The target is the bacterial [ribosomal protein bS18]-alanine N-acetyltransferase.

Target sequence: MRDQDLPAVRAIEALSFSNPWSDTTFRGEIQNTSISSPLVVVRRPGGEVVAYIIYWQIRDDVQINNVAVHPDCRGQGLGEAMMRFALDRVRAAGAAFVTLEVRQSNTAAVNLYKKLGFEILGTRKHYYTKPDEDAHVMGLVLDQ

Starting minibinder: QTYPEMFAEKFNEDGDDELAQIQELFAKAEASGSPEKKERYRRIGEDFKRYLIFQAEAVLHYFPDNPEAKKMLRILQ

The predicted pose of the binder on its target:
Amino acid sequence: MRDQDLPAVRAIEALSFSNPWSDTTFRGEIQNTSISSPLVVVRRPGGEVVAYIIYWQIRDDVQINNVAVHPDCRGQGLGEAMMRFALDRVRAAGAAFVTLEVRQSNTAAVNLYKKLGFEILGTRKHYYTKPDEDAHVMGLVLDQ
Amino acid sequence: QTYPEMFAEKFNEDGDDELAQIQELFAKAEASGSPEKKERYRRIGEDFKRYLIFQAEAVLHYFPDNPEAKKMLRILQ
């Protein structure tokens, strides 16, 4: 992800979430090259941004912080393909453990993460706002 | 979706619920008669603990002086 991708990324973010990340937050992840990996999925031909994923890595531990697919591109397996790509990428970078938080009401995302081998580890109460909602904490141990 | 600021804010809520969940998982493991259930509860408890340690370390990358993240690391490490 580069600064020139941000208009398209922010458009997807605004369409996808009731409490979208700010421009400053996205730029912060681009600038934080020590732990952050902000990635985009582009359509060929033309290079249109259609999805993105942002994760942190510290040593062998990873957290996935944001995942979105453009609404017009949903239902085509793109979310799963993007997640599998990211998991393969972090495994190659020495990751052994991957976590994420997700709204308990987001049944589609929870089902996707379970399909990928994530399991529920616990709960963060009142983790989300606009609206207020508990999060599932999910984890995946990566095989070497 | 998780923000760096949102994560630091959640540590400022003392983290007592998360610590209690870890303690409950380890207690369930200790009370289990089945070796399989005992190992499953222990593993989930260790994995949730590992998650919280990562969260505290990530907060300190963005906010090096956050007192609640430092406290969490002292408790869990």

All structures and binding outcomes here are computational estimates, and none has been measured.

## Step 1: F48G and R50E

The binder's Phe48 rests on target Leu121, Gly122 and Val137, while its Arg50 forms salt bridges with target Asp60 and Asp61. Would F48G with R50E hurt the binder's grip?

Yes, predicted binding is far weaker, so the start remains the working design. Gly48 makes no lasting contact, and Glu50 puts a negative charge beside target Asp60. Lost packing and repulsion may both contribute.

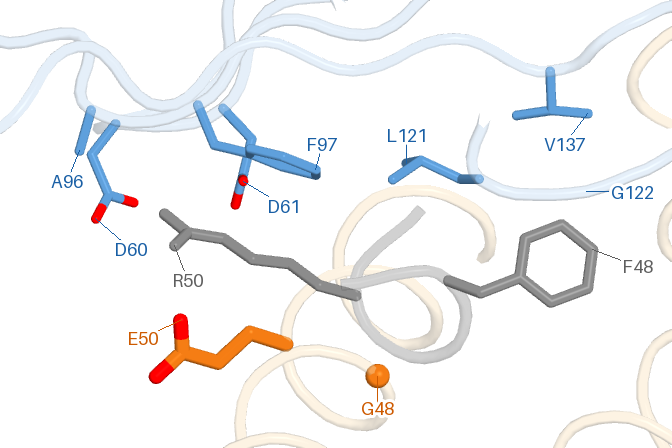
R50E and F48G near target Asp60, Asp61 and Leu121, with old side chains gray, new ones orange and target residues blue. Each close-up shows one of several predicted models, with close polar atoms joined by dashes; the discussion ignores those that don't recur across predictions.

## Step 2: F7A and D17I

Binder Phe7 and Asp17 only graze target Tyr127 and Lys125, respectively. Could F7A with D17I weaken the interaction?

Unlikely; the prediction is stronger binding, and both replacements enter the working design. Neither new residue holds a steady contact, and although binder Phe54 gains target Gln57, the contacts don't really explain the improvement.

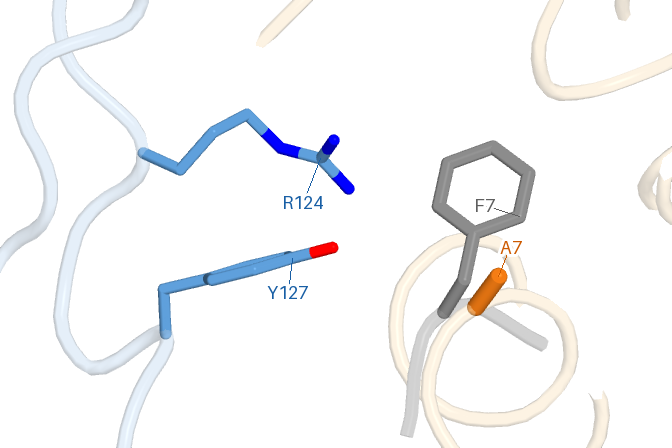
F7A beside target Arg124 and Tyr127.

## Step 3: Y3I, F11I and F54Y

Binder Tyr3 lies against target Trp21 and Thr25, Phe11 brushes target Arg124, and Phe54 covers a target strand patch including Trp56, Ile58 and Val62. Do Y3I, F11I and F54Y compromise binding?

Yes, severely in the model, and they are dropped. Both isoleucines keep their predecessors' contacts. Tyr54 hydrogen-bonds to the backbone of target Trp56 but covers less of the patch. Its hydroxyl may fit poorly, though no replacement is tested alone.

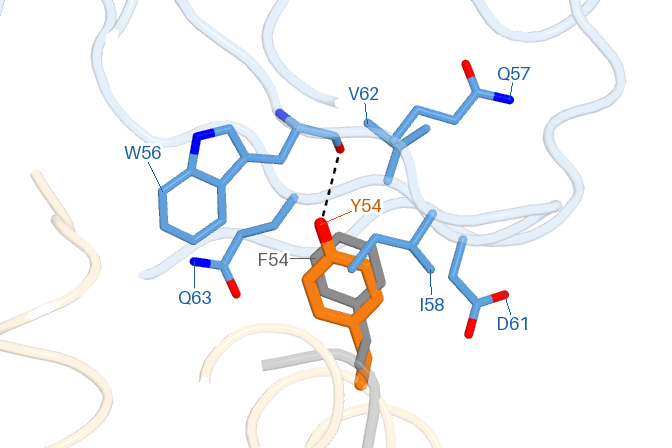
F54Y among target Trp56, Ile58, Asp61 and Gln63.

## Step 4: D14Y, R40K and F54E

Binder Asp14 and Arg40 form salt bridges with target Arg124 and Glu119, respectively, and Phe54 occupies its strand patch. Would D14Y, R40K and F54E loosen the binder's hold?

Yes, predicted binding falls sharply, and the working design stays. The variant cannot be placed reliably, so its contacts are unknown. Putting a charge on a largely nonpolar patch, near target Asp61, is one plausible cause.

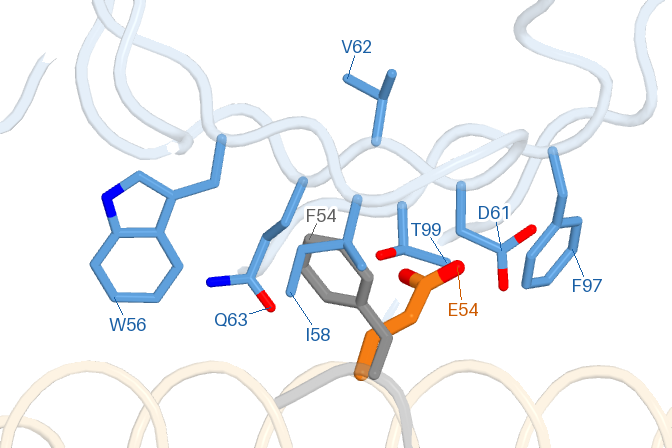
F54E laid onto the working design's pose, near target Trp56, Ile58 and Asp61.

## Step 5: A58E and Y62V

Binder Ala58 touches target Trp56. Binder Tyr62 hydrogen-bonds to target Glu29, Asn32 and Trp56 and leans on Ile35. Could A58E with Y62V weaken the interaction?

Yes, a large loss is predicted, and neither is kept. Val62 retains only target Trp56, while Glu58 presses against target Trp56 and Gln63. The cost may come from losing the tyrosine's network, crowding a charge into the interface, or both.

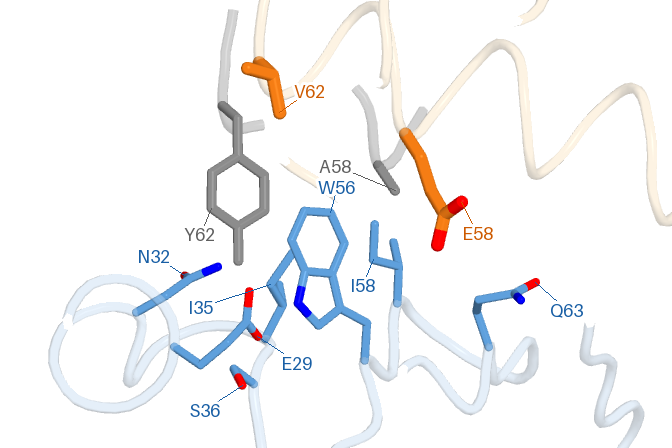
Y62V and A58E near target Glu29, Asn32, Trp56 and Gln63.

## Step 6: Y62S

Binder Tyr62 spans target Glu29, Asn32, Ile35 and Trp56. Does Y62S alone compromise binding?

Yes, modelled binding is weaker, so tyrosine stays. Ser62 has no stable partner on the target. A hydroxyl alone appears insufficient: the ring probably supplies both packing surface and the reach needed for hydrogen bonding.

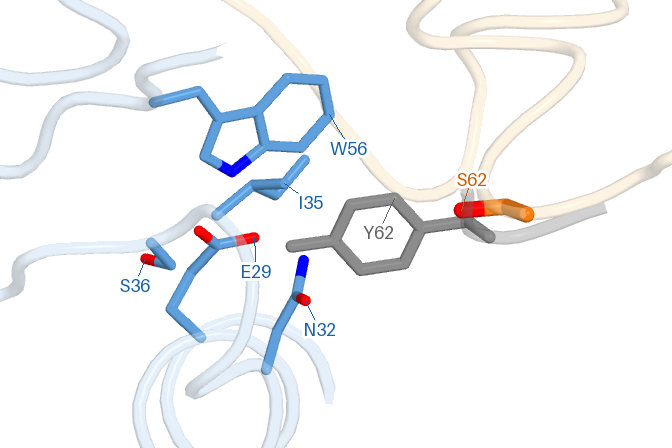
Y62S beside target Glu29, Asn32, Ile35 and Trp56.

## Step 7: Q1I and Y62T

Binder Gln1 hydrogen-bonds to target Glu13 and Asn65 and touches Phe17 and Trp21, while binder Tyr62 links the target's Asn32 loop to Trp56. Would Q1I with Y62T hurt the grip?

Yes, binding is expected to weaken, and both are set aside. Ile1 makes just a backbone hydrogen bond to target Tyr128, and Thr62 hardly reaches target Trp56. As with serine, a short side chain at 62 could account for the loss.

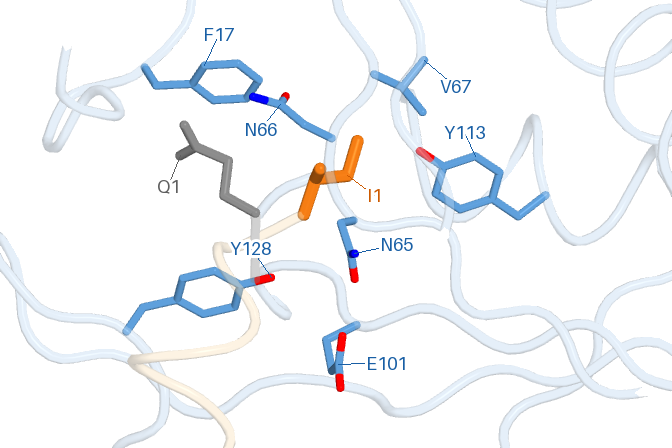
Q1I near target Phe17, Asn65 and Tyr128.

## Step 8: E18D and Y51R

Binder Glu18 pairs with target Arg124. Binder Tyr51 sits on target Thr99 and Val137 and hydrogen-bonds to Glu101 and Arg124. Could E18D with Y51R weaken the interaction?

Yes, by a wide predicted margin, so the working design stands. Asp18 keeps the salt bridge. Arg51 gains one with target Glu101, plus hydrogen bonds to Gln63 and Thr99, but leaves Val137 and sits near the positive Arg124. Repulsion and lost ring packing may outweigh the new bonds.

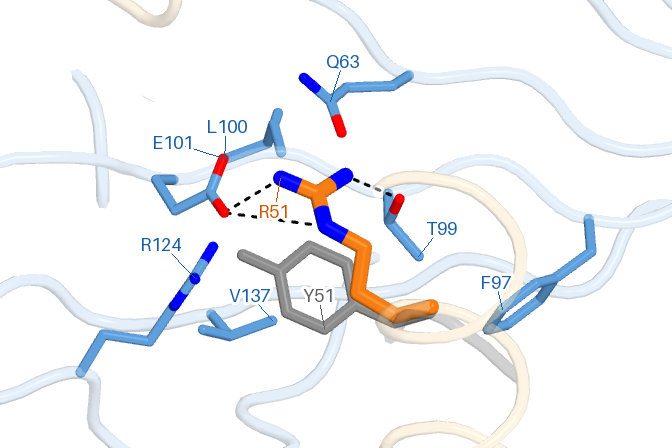
Y51R among target Thr99, Glu101, Arg124 and Val137.

## Step 9: I44M, D47R and R50N

Binder Ile44 touches target Leu121, Asp47 lies on target Phe97 and Leu121, and Arg50 bridges target Asp60 and Asp61. Do I44M, D47R and R50N compromise binding?

No, computed binding is about the same, though they are not adopted. Met44 makes only glancing contact and Asn50 none that lasts, while Arg47 adds a salt bridge to target Glu119. Gains may offset losses, or Arg50's bridges may be dispensable.

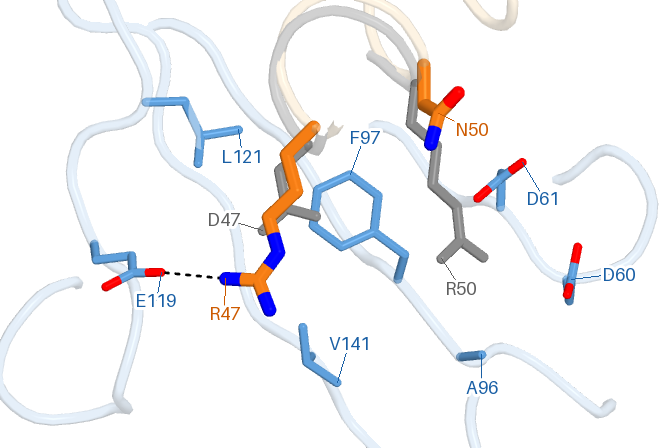
D47R and R50N near target Asp60, Asp61, Phe97 and Glu119.

## Step 10: I17D

Binder Ile17 has no consistent contact with the target. Would I17D hurt the binder's grip?

No, predicted binding improves, and aspartate returns to the working design. Asp17 now lies against target Lys125 and forms a salt bridge with it. A negative charge probably suits this positive loop residue better than a hydrocarbon does.

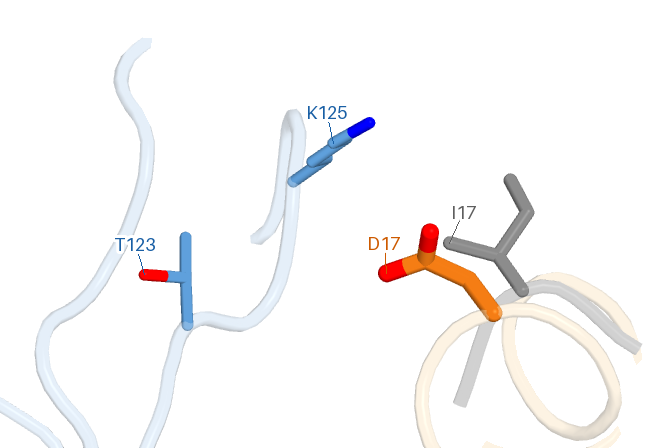
I17D beside target Thr123 and Lys125.

## Step 11: A7F, E13R and E18I

On the binder, Ala7 now touches target Trp56, Glu13 has no steady partner, and Glu18 forms a salt bridge with target Arg124. Could A7F, E13R and E18I weaken the interaction?

Unlikely; it is predicted to strengthen, and all three are carried forward. Phe7 meets target Trp56, and Arg13 skims target Lys125, His126 and Tyr127. Ile18 gives up the bridge but still lies against target Arg124, as binder Asp14 now does. Better nonpolar packing may help, but no single replacement can take the credit.

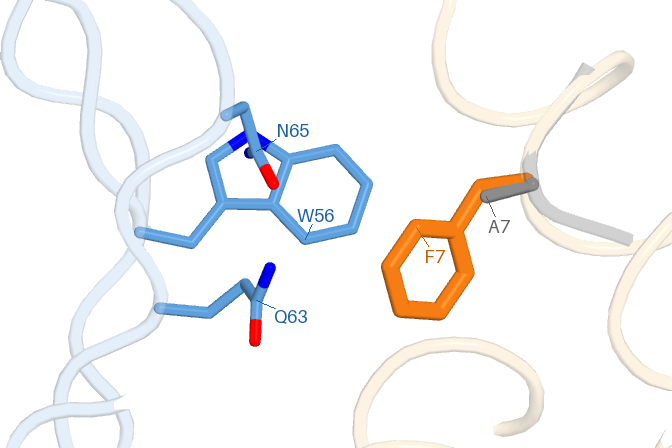
A7F near target Trp56, Gln63 and Asn65.

## Step 12: F7Q, K37E and E57K

Binder Phe7 touches target Trp56, Lys37 makes no lasting contact, and Glu57 pairs with target Arg59. Do F7Q, K37E and E57K compromise binding?

No, modelled binding is intact but no better, so the working design stays. Gln7 keeps target Trp56 and adds a hydrogen bond to Tyr127. Binder Glu37 remains unengaged, and Lys57 loses the salt bridge, which seems either minor or compensated.

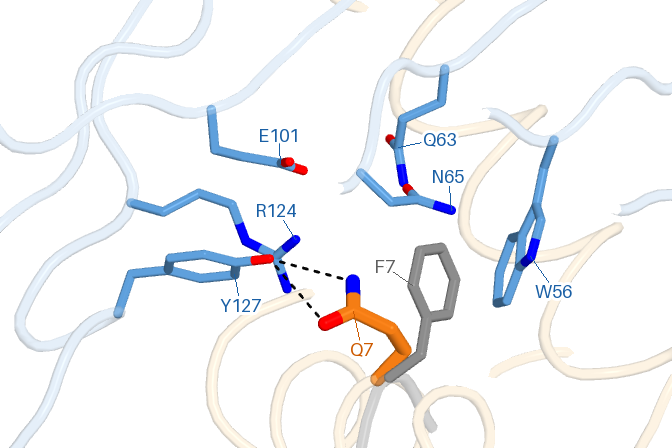
F7Q with target Trp56 and Tyr127.

## Step 13: R43A

Binder Arg43 forms a salt bridge with target Glu119. Would R43A loosen the binder's hold?

No, binding is expected to hold steady, and the working design keeps arginine. Ala43 has no regular target contact, so the bridge appears to add little, perhaps because binder Arg40 also pairs with that glutamate.

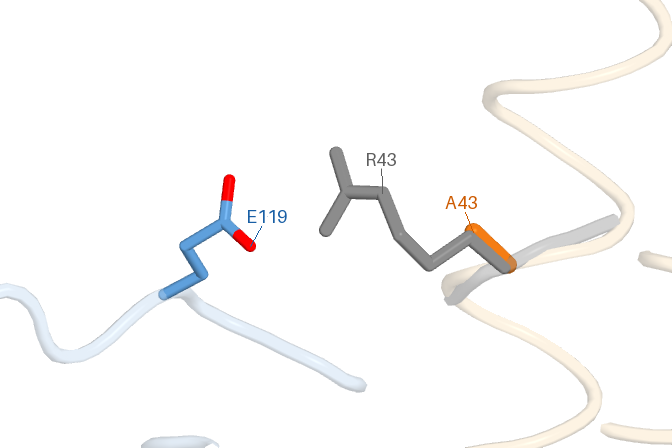
R43A beside target Glu119.

## Step 14: D47W, Y51L and Y62L

Binder Asp47 lies on target Phe97 and Leu121, Tyr51 hydrogen-bonds to target Glu101 and Arg124, and Tyr62 to target Asn32. Could D47W, Y51L and Y62L weaken the interaction?

Yes, the prediction is weaker, and none is kept. Trp47 extends to target Gly139, Leu140 and Val141 and hydrogen-bonds to Thr99. However, Leu51 retains only target Thr99, and Leu62 only target Trp56. The added surface probably cannot repay the loss of both tyrosines.

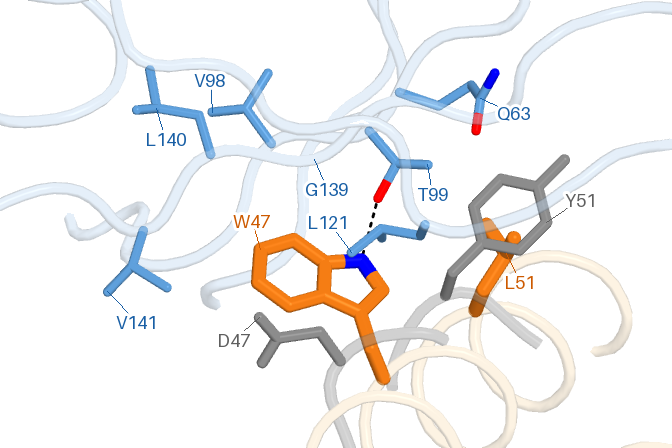
D47W and Y51L near target Thr99, Leu121 and Val141.

## Step 15: R13K, D47I and E57L

Binder Arg13 skims the target's Lys125 loop, Asp47 sits on target Phe97 and Leu121 near the like-charged Glu119, and Glu57 pairs with target Arg59. Do R13K, D47I and E57L compromise binding?

No, predicted binding barely moves, and the working design is unchanged. Ile47 removes the charge clash and reaches target Val141, while Lys13 loses contact and Leu57 cannot form the bridge. These effects may be small or may cancel.

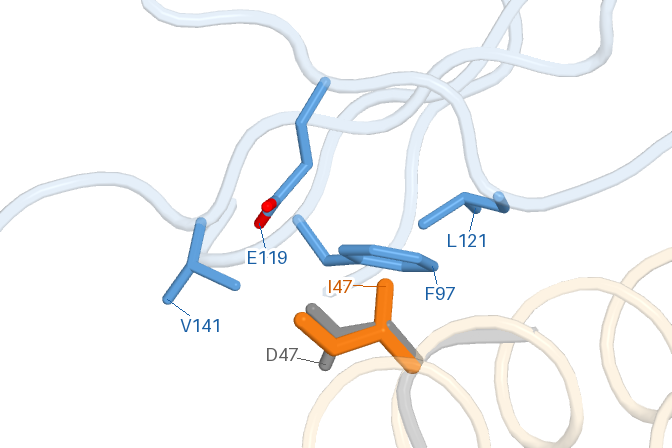
D47I among target Phe97, Glu119, Leu121 and Val141.

## Step 16: F54W

Binder Phe54 nestles against target Trp56, Ile58, Asp61 and Gln63. Would F54W hurt the grip?

No, computed binding stays level, and phenylalanine remains. Trp54 covers the same residues and adds a hydrogen bond to the backbone of target Asp61, while binder Gln55 loses its bond to target Gln63. The patch seems to accept a larger ring without rewarding it.

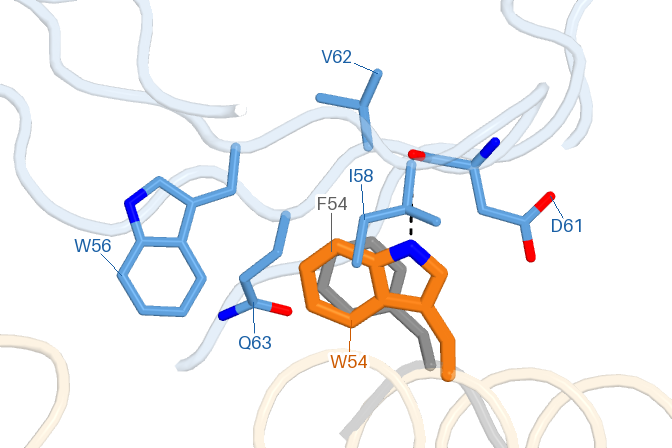
F54W against target Trp56, Ile58, Asp61 and Gln63.

## Step 17: D47L and Y51H

Binder Asp47 rests on target Phe97 and Leu121, while Tyr51 engages target Thr99, Glu101, Arg124 and Val137. Could D47L with Y51H weaken the interaction?

Unlikely; it is predicted to stay similar, and neither is adopted. Leu47 adds target Val141. His51 keeps the packing on target Thr99 and Val137 and hydrogen-bonds to Gln63 and Glu101. A polar ring may preserve tyrosine's role better than arginine or leucine does.

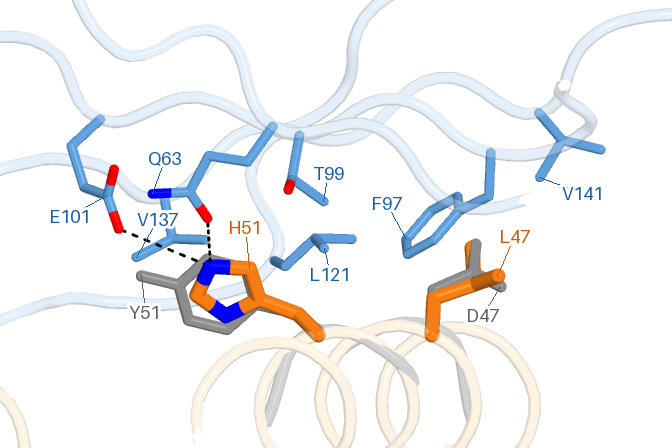
Y51H and D47L near target Gln63, Phe97, Thr99 and Glu101.

## What this target wants

The best design overall is the working design from step 11: QTYPEMFAEKFNRDGDDILAQIQELFAKAEASGSPEKKERYRRIGEDFKRYLIFQAEAVLHYFPDNPEAKKMLRILQ

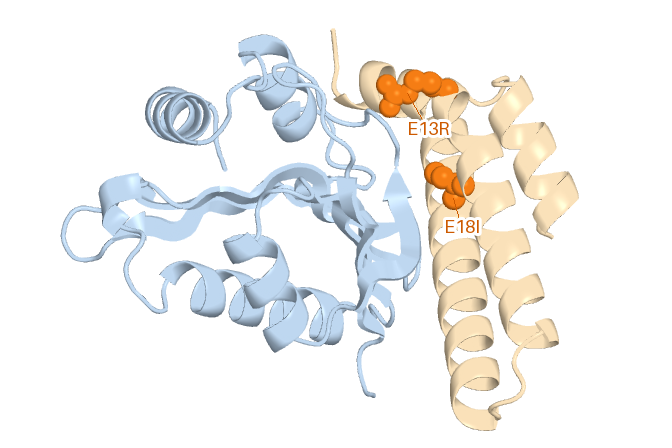
The final complex, with the target pale blue, the binder pale orange and side chains that differ from the start as orange spheres.

Its predicted binding is far better than the start's, yet with positions 7 and 17 restored, it differs only by E13R and E18I. The predictions favor that pair, along with an aspartate at binder position 17 facing target Lys125.

They also favor three rings on the binder's second helix. Position 62 does best with tyrosine, reaching target Asn32, Ile35 and Trp56. Position 54 suits phenylalanine or tryptophan against target Trp56 and Ile58. Position 51 suits a hydrogen-bonding ring, tyrosine or apparently histidine, beside target Glu101. Binder Phe48 is probably worth keeping over target Leu121, whereas binder positions 7, 43, 47 and 57 look tolerant.

The clearest thing to avoid is a smaller, nonaromatic residue at binder position 62. With less certainty, because they came alongside other replacements, the predictions also disfavor glycine at 48, arginine or leucine at 51, tyrosine at 54, and glutamate at 50, 54 or 58.